Tuning a minibinder against a Mobiluncus acetyltransferase

The starting design is a 73-residue minibinder that rests a helix, a loop and a strand against a GNAT family acetyltransferase from Mobiluncus. Every structure and outcome here is a computed prediction, with nothing measured in a lab.

Target sequence: MTVNVRPPEVQDAAGMGVAHARMWLALYGKFIDPKYLGRFDEAVLVDQWHRLLTSDPAGRRIAIAVEHGRVIGIAMTVPTIRTENVTPPARDREVSMHYLMPEYQGRGIGRRLLEYVIGPREPAQLWLPSGYEGEKRAHRIYRRAGFLSDGAVTGREVNYGLTLNRMVR

Starting binder: KIVDVLEWKYPGARLVDAVYVPDDDDDDDDDYYVAALEFGDGEILYYLLREDDDGRPVLREISEEEALRRVRR

This is the structural model for those sequences.
């Protein structure tokens, strides 16, 4: 078994930025307006990850999946941030990122990433995008992890035109 | 810094401006930032960023008109 799930270190920032850009495009690229495709600049994301990994964690929990020295998955949970013009938080912890390269799906890696960043019984929420090919698979993964849709929906344009549906456990 | 919240809340978006707006009345609890965040289509969204009593960030999306009004004070 060659996939290792672990917390990142600052030297992982370059690999994380590259992987983040590629995973986003691989998962969502054909479902978003093509004009957004240039916004997933690897160098920008490398710089952002470097700053994040060298700053105070502020309650963030991060895990990466690595195979042959290459980052192929990222998960992060954070304390939920209150936004006054959005549906109030249902939980104090939020899964803010849960990405896995499509070719690595179906091998339990996504579950391993999630379990690294939230406790097995820890209450949490997440916003699941709708309208992309992997939606039903992601929904099943979260259901098996104990999440249920609570009916909250946001159409915030910050997600490149994708509607988000909240799941809670 | 409080404005760093925007970069990890909206990965891939760029923080293009942030203006600190000090409270100019006596109670001084209401300092905040007006921030501009550029998204993939070139659209810029504006936010009011402040801290609650526990030091935690609180966001409010605001219009461009409100953002300009607040920074021109």
């Amino acid at each position: 078994m060659t996939v290792n799930v672990r917390p990142p270190e600052v030297q992982d920032a370059a690999g994380m930025g590259v992987a983040h850009a590629r995973m986003w495009l691989a998962l969502y690229g054909k479902f978003i307006d093509p004009k957004y495709l240039g916004r997933f600049d690897e160098a920008v994301l490398v710089d952002q990850w470097h700053r994040l990994l060298t700053s105070d964690p502020a309650g963030r929990r991060i895990a990466i999946a690595v195979e042959h020295g290459r980052v192929i998955g990222i998960a992060m949970t954070v304390p939920t941030i209150r936004t006054e013009n959005v549906t109030p938080p249902a939980r104090d912890r939020e899964v803010s990122m849960h990405y896995l390269m499509p070719e690595y799906q179906g091998r339990g890696i996504g579950r391993r990433l999630l379990e690294y960043v939230i406790g097995p019984r820890e209450p949490a929420q997440l916003w699941l995008p709708s309208g992309y090919e992997g939606e039903k698979r992601a929904h099943r993964i979260y259901r098996r992890a104990g999440f249920l849709s609570d009916g909250a929906v946001t159409g915030r344009e910050v997600n490149y035109g994708l509607t988000l549906n909240r799941m809670v456990r | 810094k409080i404005v760093d919240v925007l970069e990890w809340k909206y990965p891939g978006a760029r923080l293009v401006d942030a203006v600190y707006v000090p409270d100019d009345d006596d109670d001084d609890d209401d300092d905040y930032y007006v921030a501009a965040l550029e998204f993939g289509d070139g659209e810029i969204l504006y936010y009011l960023l402040r801290e609650d009593d526990d030091g935690r960030p609180v966001l409010r999306e605001i219009s461009e008109e409100e953002a300009l009004r607040r920074v021109r004070r």

On the binder's first helix, Val5, Trp8 and Lys9 touch target Ile81, and Glu7 forms a salt bridge with target Arg51. The following loop hydrogen-bonds to target Gln48. On the fourth strand, binder Leu59 pairs its backbone with target Arg82 and Glu84, while binder Arg60 makes a salt bridge to that glutamate. The target has an Arg60 too.

Each candidate is compared with the parent sequence, the best design so far.

Problem: Should I worry about Ile2 to Tyr with Val5 to Asp?

Solution: No, predicted binding improves, and this becomes the parent sequence. Helix position 2 has no steady contact either way. Position 5 leaves target Ile81 and grazes target Ala58 and Arg60. An acid may suit that arginine, but neither mutation can take sole credit.

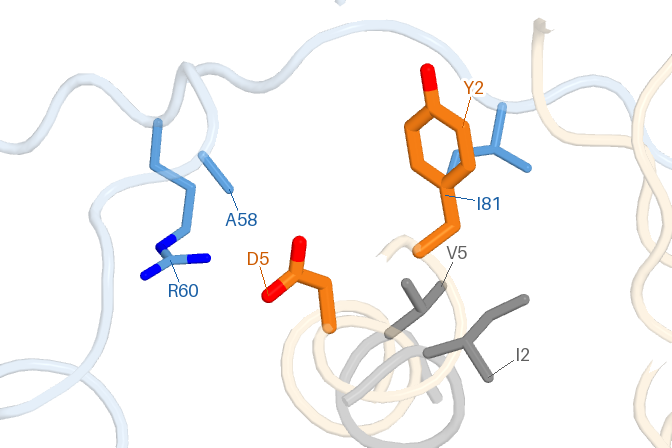
Val5 to Asp and Ile2 to Tyr, with old side chains gray, new ones orange, and target Ala58, Arg60 and Ile81 blue. Throughout, dashed lines are the polar contacts of just the one model drawn; only those that persist from model to model count as bonds in the text.

Problem: A colleague expects Trp8 to Phe to weaken binding. Does the prediction agree?

Solution: No, predicted binding is stronger, and Phe8 is kept. This helix residue still meets target Gln48, Arg51 and Leu52, and trades target Arg60 for Ser55. The smaller, nonpolar ring probably fits better.

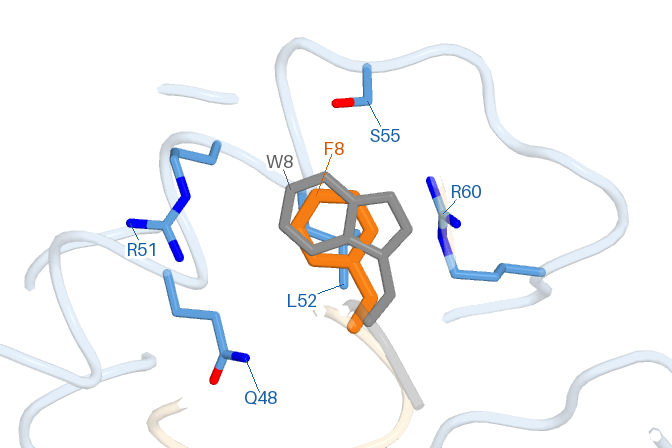
Trp8 to Phe, with target Gln48, Arg51, Leu52, Ser55 and Arg60.

Problem: What does Gly12 to Lys do?

Solution: Predicted binding falls sharply. The loop glycine's backbone bonds to target Gln48, whereas the candidate cannot be placed reliably. The loop may need glycine's small size or flexibility.

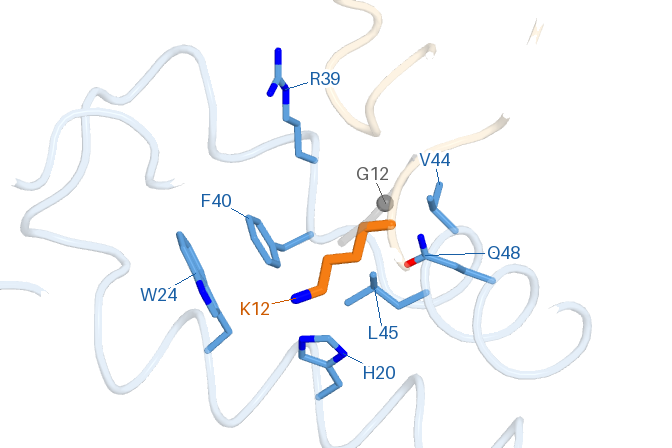
Gly12 to Lys, overlaid on the parent's pose, with target His20, Trp24, Arg39, Phe40, Val44, Leu45 and Gln48.

Problem: Would Leu45 to Met with Leu59 to Glu mature predicted affinity?

Solution: No, predicted affinity erodes. Binder position 45, on the third strand, only brushes target Arg39 either way. Glu59 keeps the backbone pairing and adds a hydrogen bond to target Thr83, so the contacts leave the decline unexplained.

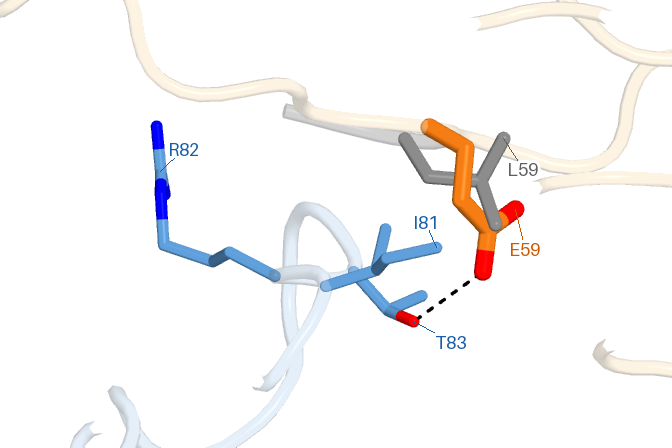
Leu59 to Glu, with target Ile81, Arg82 and Thr83.

Problem: Does binder Arg60 to Glu compromise the interface?

Solution: Yes, modelled binding is weaker. The salt bridge to target Glu84 gives way to two neighboring negative charges, which probably repel, and the binder shifts.

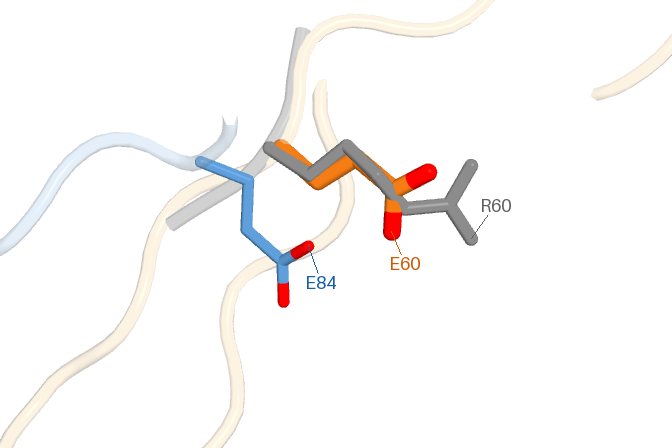
Binder Arg60 to Glu, with target Glu84 and the parent overlaid on the new pose.

Problem: Is Arg14 to Trp with Leu45 to Trp cause for concern?

Solution: Yes, predicted binding is far worse. The binder moves, and position 14, on its first strand, trades target Arg51 for Arg39. Position 45 skims target Arg156 instead of Arg39. Either bulky ring could be responsible.

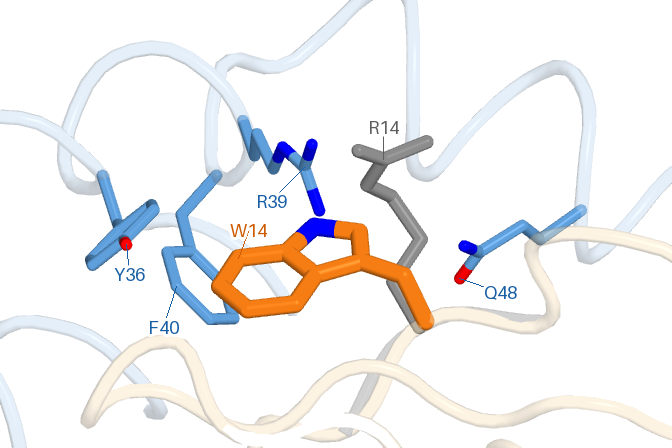
Arg14 to Trp, with target Tyr36, Arg39, Phe40 and Gln48 and the parent overlaid on the new pose.

Problem: Is my colleague justified in expecting poorer binding from Glu7 to Lys with binder Arg60 to Leu?

Solution: Yes, predicted binding is much poorer, and no dependable placement emerges. The original residues form salt bridges with target Arg51 and Glu84, respectively. Reversing one charge and removing the other plausibly costs both, though their shares are unknown.

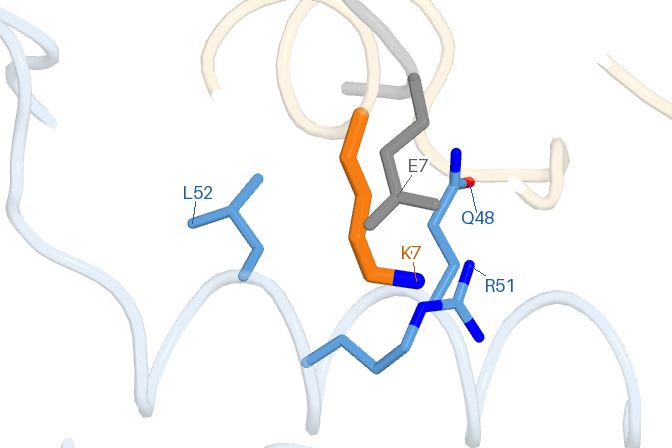
Glu7 to Lys, overlaid on the parent's pose, with target Gln48, Arg51 and Leu52.

Problem: How would you sum up Asp5 to Ile with Phe8 to Tyr?

Solution: Computed binding is greatly reduced. Position 5 exchanges the salt bridge it now makes with target Arg60 for packing against target Val78 and Ile81. As the pose changes, Tyr8 keeps target Leu52 but leaves Gln48, Arg51 and Ser55 for Met76 and Met97. The lost charge or the added hydroxyl could be costly.

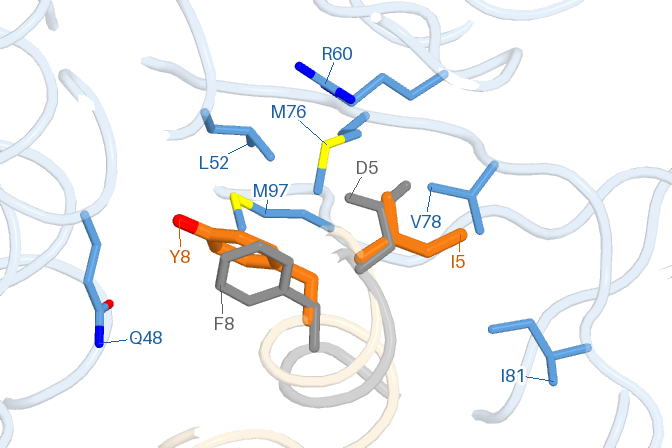
Phe8 to Tyr and Asp5 to Ile, with target Gln48, Leu52, Arg60, Met76, Val78, Ile81 and Met97 and the parent overlaid on the new pose.

Problem: Would Phe8 to Asn with Leu59 to Phe raise predicted affinity?

Solution: No, predicted affinity drops steeply. With no trustworthy pose, neither the helix packing nor the strand pairing can be traced. Small, polar asparagine may be a poor substitute for a ring, but this candidate cannot separate the mutations.

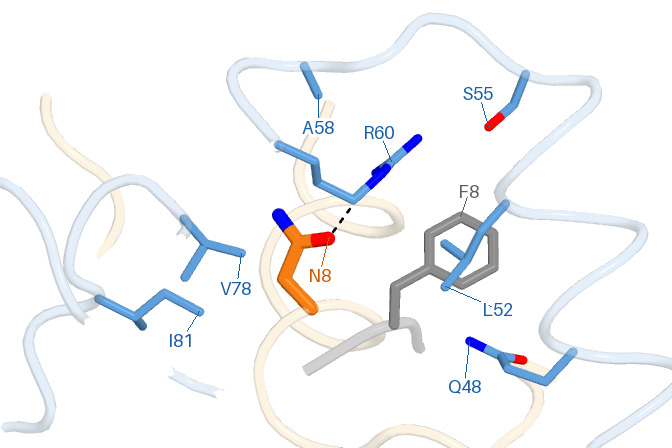
Phe8 to Asn, with target Gln48, Leu52, Ser55, Ala58, Arg60, Val78 and Ile81.

Problem: Does Leu59 to Phe alone compromise the interface?

Solution: Yes, predicted binding worsens. Phe59 keeps the backbone pairing and leans on target Ile81 and Thr83, while binder Pro57 loses touch with Ile81. The decline is milder than the previous one, suggesting that Asn8 adds harm of its own.

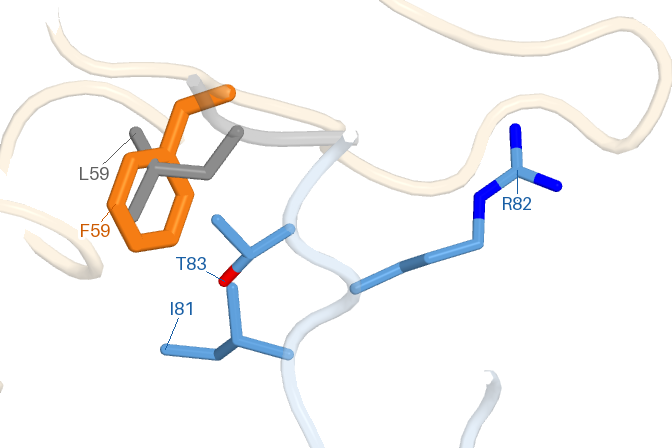
Leu59 to Phe, with target Ile81, Arg82 and Thr83.

Problem: Should Phe39 to Leu worry me?

Solution: Yes, binding is predicted to suffer badly. This second-strand residue moves from target Arg39 to Val158 as the binder repositions. The ring may help support the binder's shape, though the contacts do not settle that.

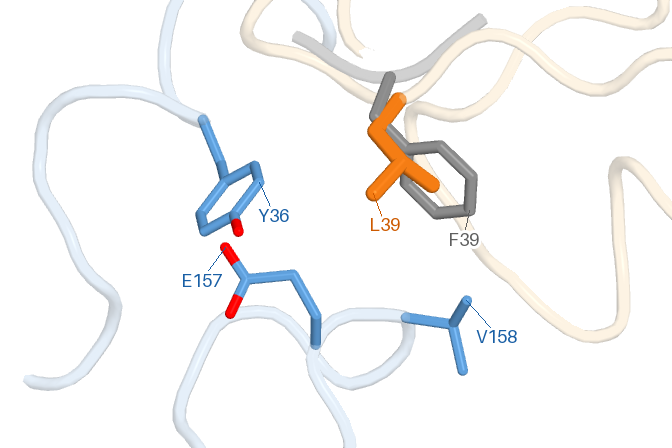
Phe39 to Leu, with target Tyr36, Glu157 and Val158 and the parent overlaid on the new pose.

Problem: My colleague expects binder Arg60 to Asp to bind less well. Do you?

Solution: Yes, computed binding declines. Asp60 hydrogen-bonds to the backbone of target Glu84, but loses the salt bridge and again puts acid beside acid, a likely penalty. Binder Leu59 also loses its backbone bond to Glu84.

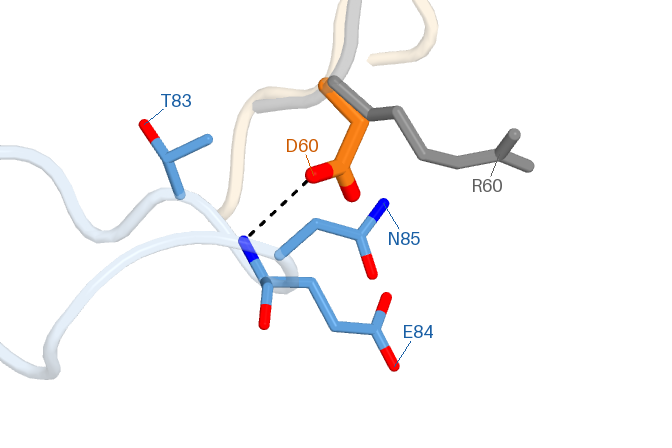
Binder Arg60 to Asp, with target Thr83, Glu84 and Asn85.

Problem: What is the consequence of Leu59 to Met?

Solution: Predicted binding is reduced. Met59 preserves the backbone pairing and adds packing against target Ile81 and Thr83, so the contacts offer no clear cause. Touching more of the target does not guarantee a better design.

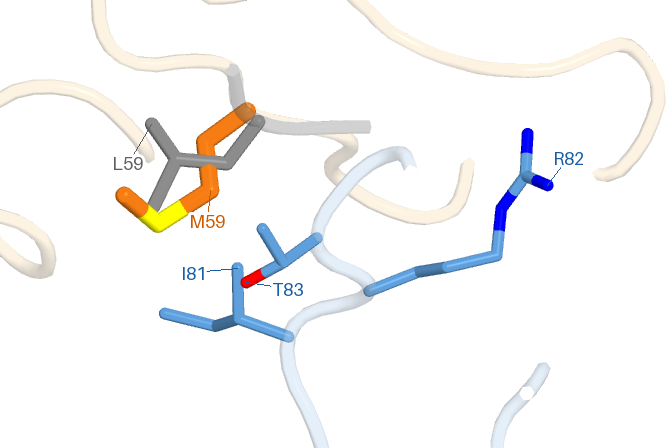
Leu59 to Met, with target Ile81, Arg82 and Thr83.

Problem: Would Lys1 to Ser with Asp4 to Tyr mature predicted affinity?

Solution: Yes, predicted affinity rises, and both join the parent sequence. Neither old residue holds a steady contact. Now Ser1, at the chain's tip, makes a backbone hydrogen bond with target Arg60, and helix residue Tyr4 lies against target Arg51 and Ser55. The binder shifts, bringing Tyr2 onto target Ala58 and Pro79. Phe8 leaves Arg51 and Ser55, so Tyr4 may be covering for it, although the gain belongs to both mutations together.

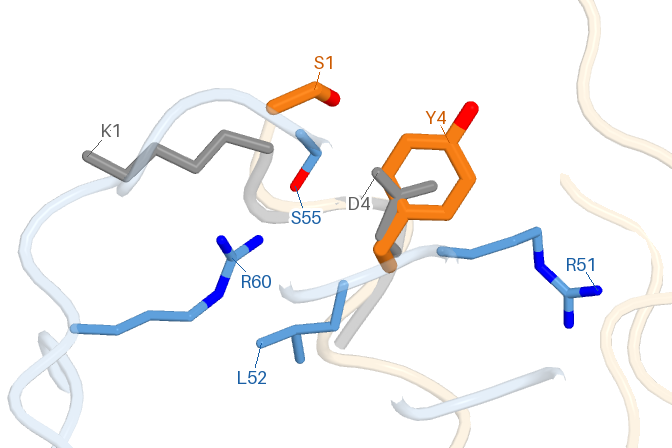
Asp4 to Tyr and Lys1 to Ser, with target Arg51, Leu52, Ser55 and Arg60 and the previous parent overlaid on the new pose.

Problem: Does Arg14 to Ile compromise the interface?

Solution: No, predicted binding is about the same, and the parent sequence keeps Arg14. Isoleucine retains target Val44 but leaves target Arg39, shedding both packing and a like-charge encounter. Those effects may cancel.

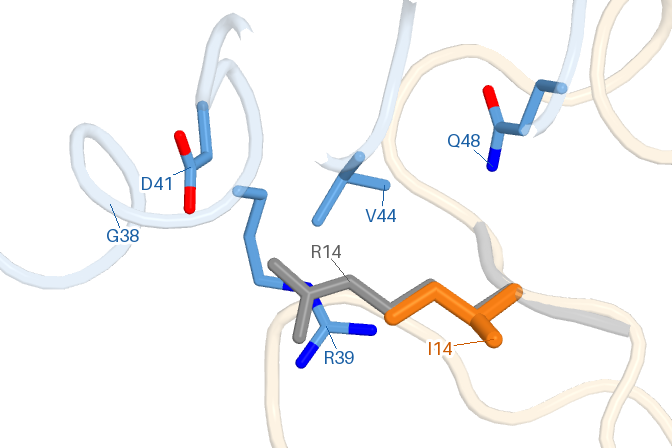
Arg14 to Ile, with target Gly38, Arg39, Asp41, Val44 and Gln48.

Problem: Should I be wary of Tyr4 to Asp with Asp5 to Val?

Solution: Yes, these reversions weaken predicted binding. Asp4 hydrogen-bonds to target Ser55 in place of the ring's packing. Val5 touches target Val78, and target Arg60 loses both its salt bridge and its bond to binder Ser1. Losses at either position may matter.

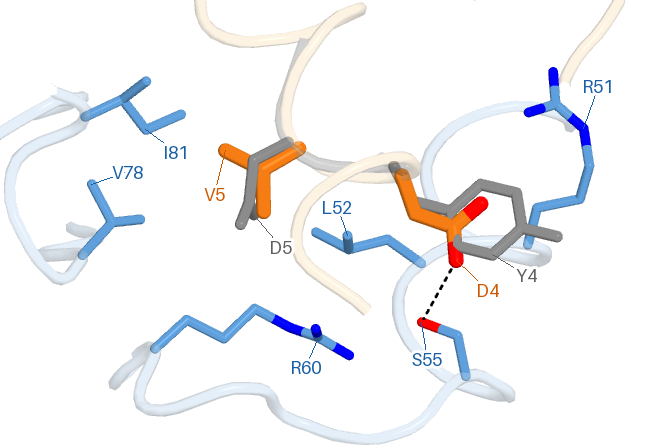
Tyr4 to Asp and Asp5 to Val, with target Arg51, Leu52, Ser55, Arg60, Val78 and Ile81.

The best design carries Lys1 to Ser, Ile2 to Tyr, Asp4 to Tyr, Val5 to Asp and Trp8 to Phe. It is predicted to bind far better than the start, with a confidently modelled interface.

Final binder: SYVYDLEFKYPGARLVDAVYVPDDDDDDDDDYYVAALEFGDGEILYYLLREDDDGRPVLREISEEEALRRVRR

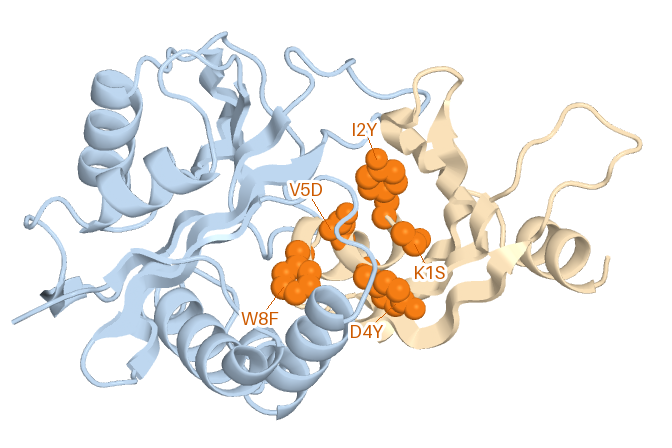
The final complex, with the target pale blue, the binder pale orange and side chains that differ from the start as orange spheres.

The predictions favor a binder helix with a nonpolar ring at position 8, where Phe ends up among target His20, Gln48, Trp49, Leu52, Met76 and Met97. Around it, acids at positions 5 and 7 meet target Arg60 and Arg51, tyrosines at 2 and 4 add packing, and Ser1 adds a backbone bond, although these positions are tested only in pairs.

Elsewhere on the binder, the predictions favor Gly12 in the loop, aromatic Phe39, Leu59 pairing with the backbone of target Arg82 and Glu84, and positive Arg60 facing Glu84. Position 14 accepts Arg or Ile. They disfavor acids at 60, Lys at 12, Leu at 39, and Phe or Met at 59. Paired mutations also argue, less directly, against Asn or Tyr at 8 and Lys at 7.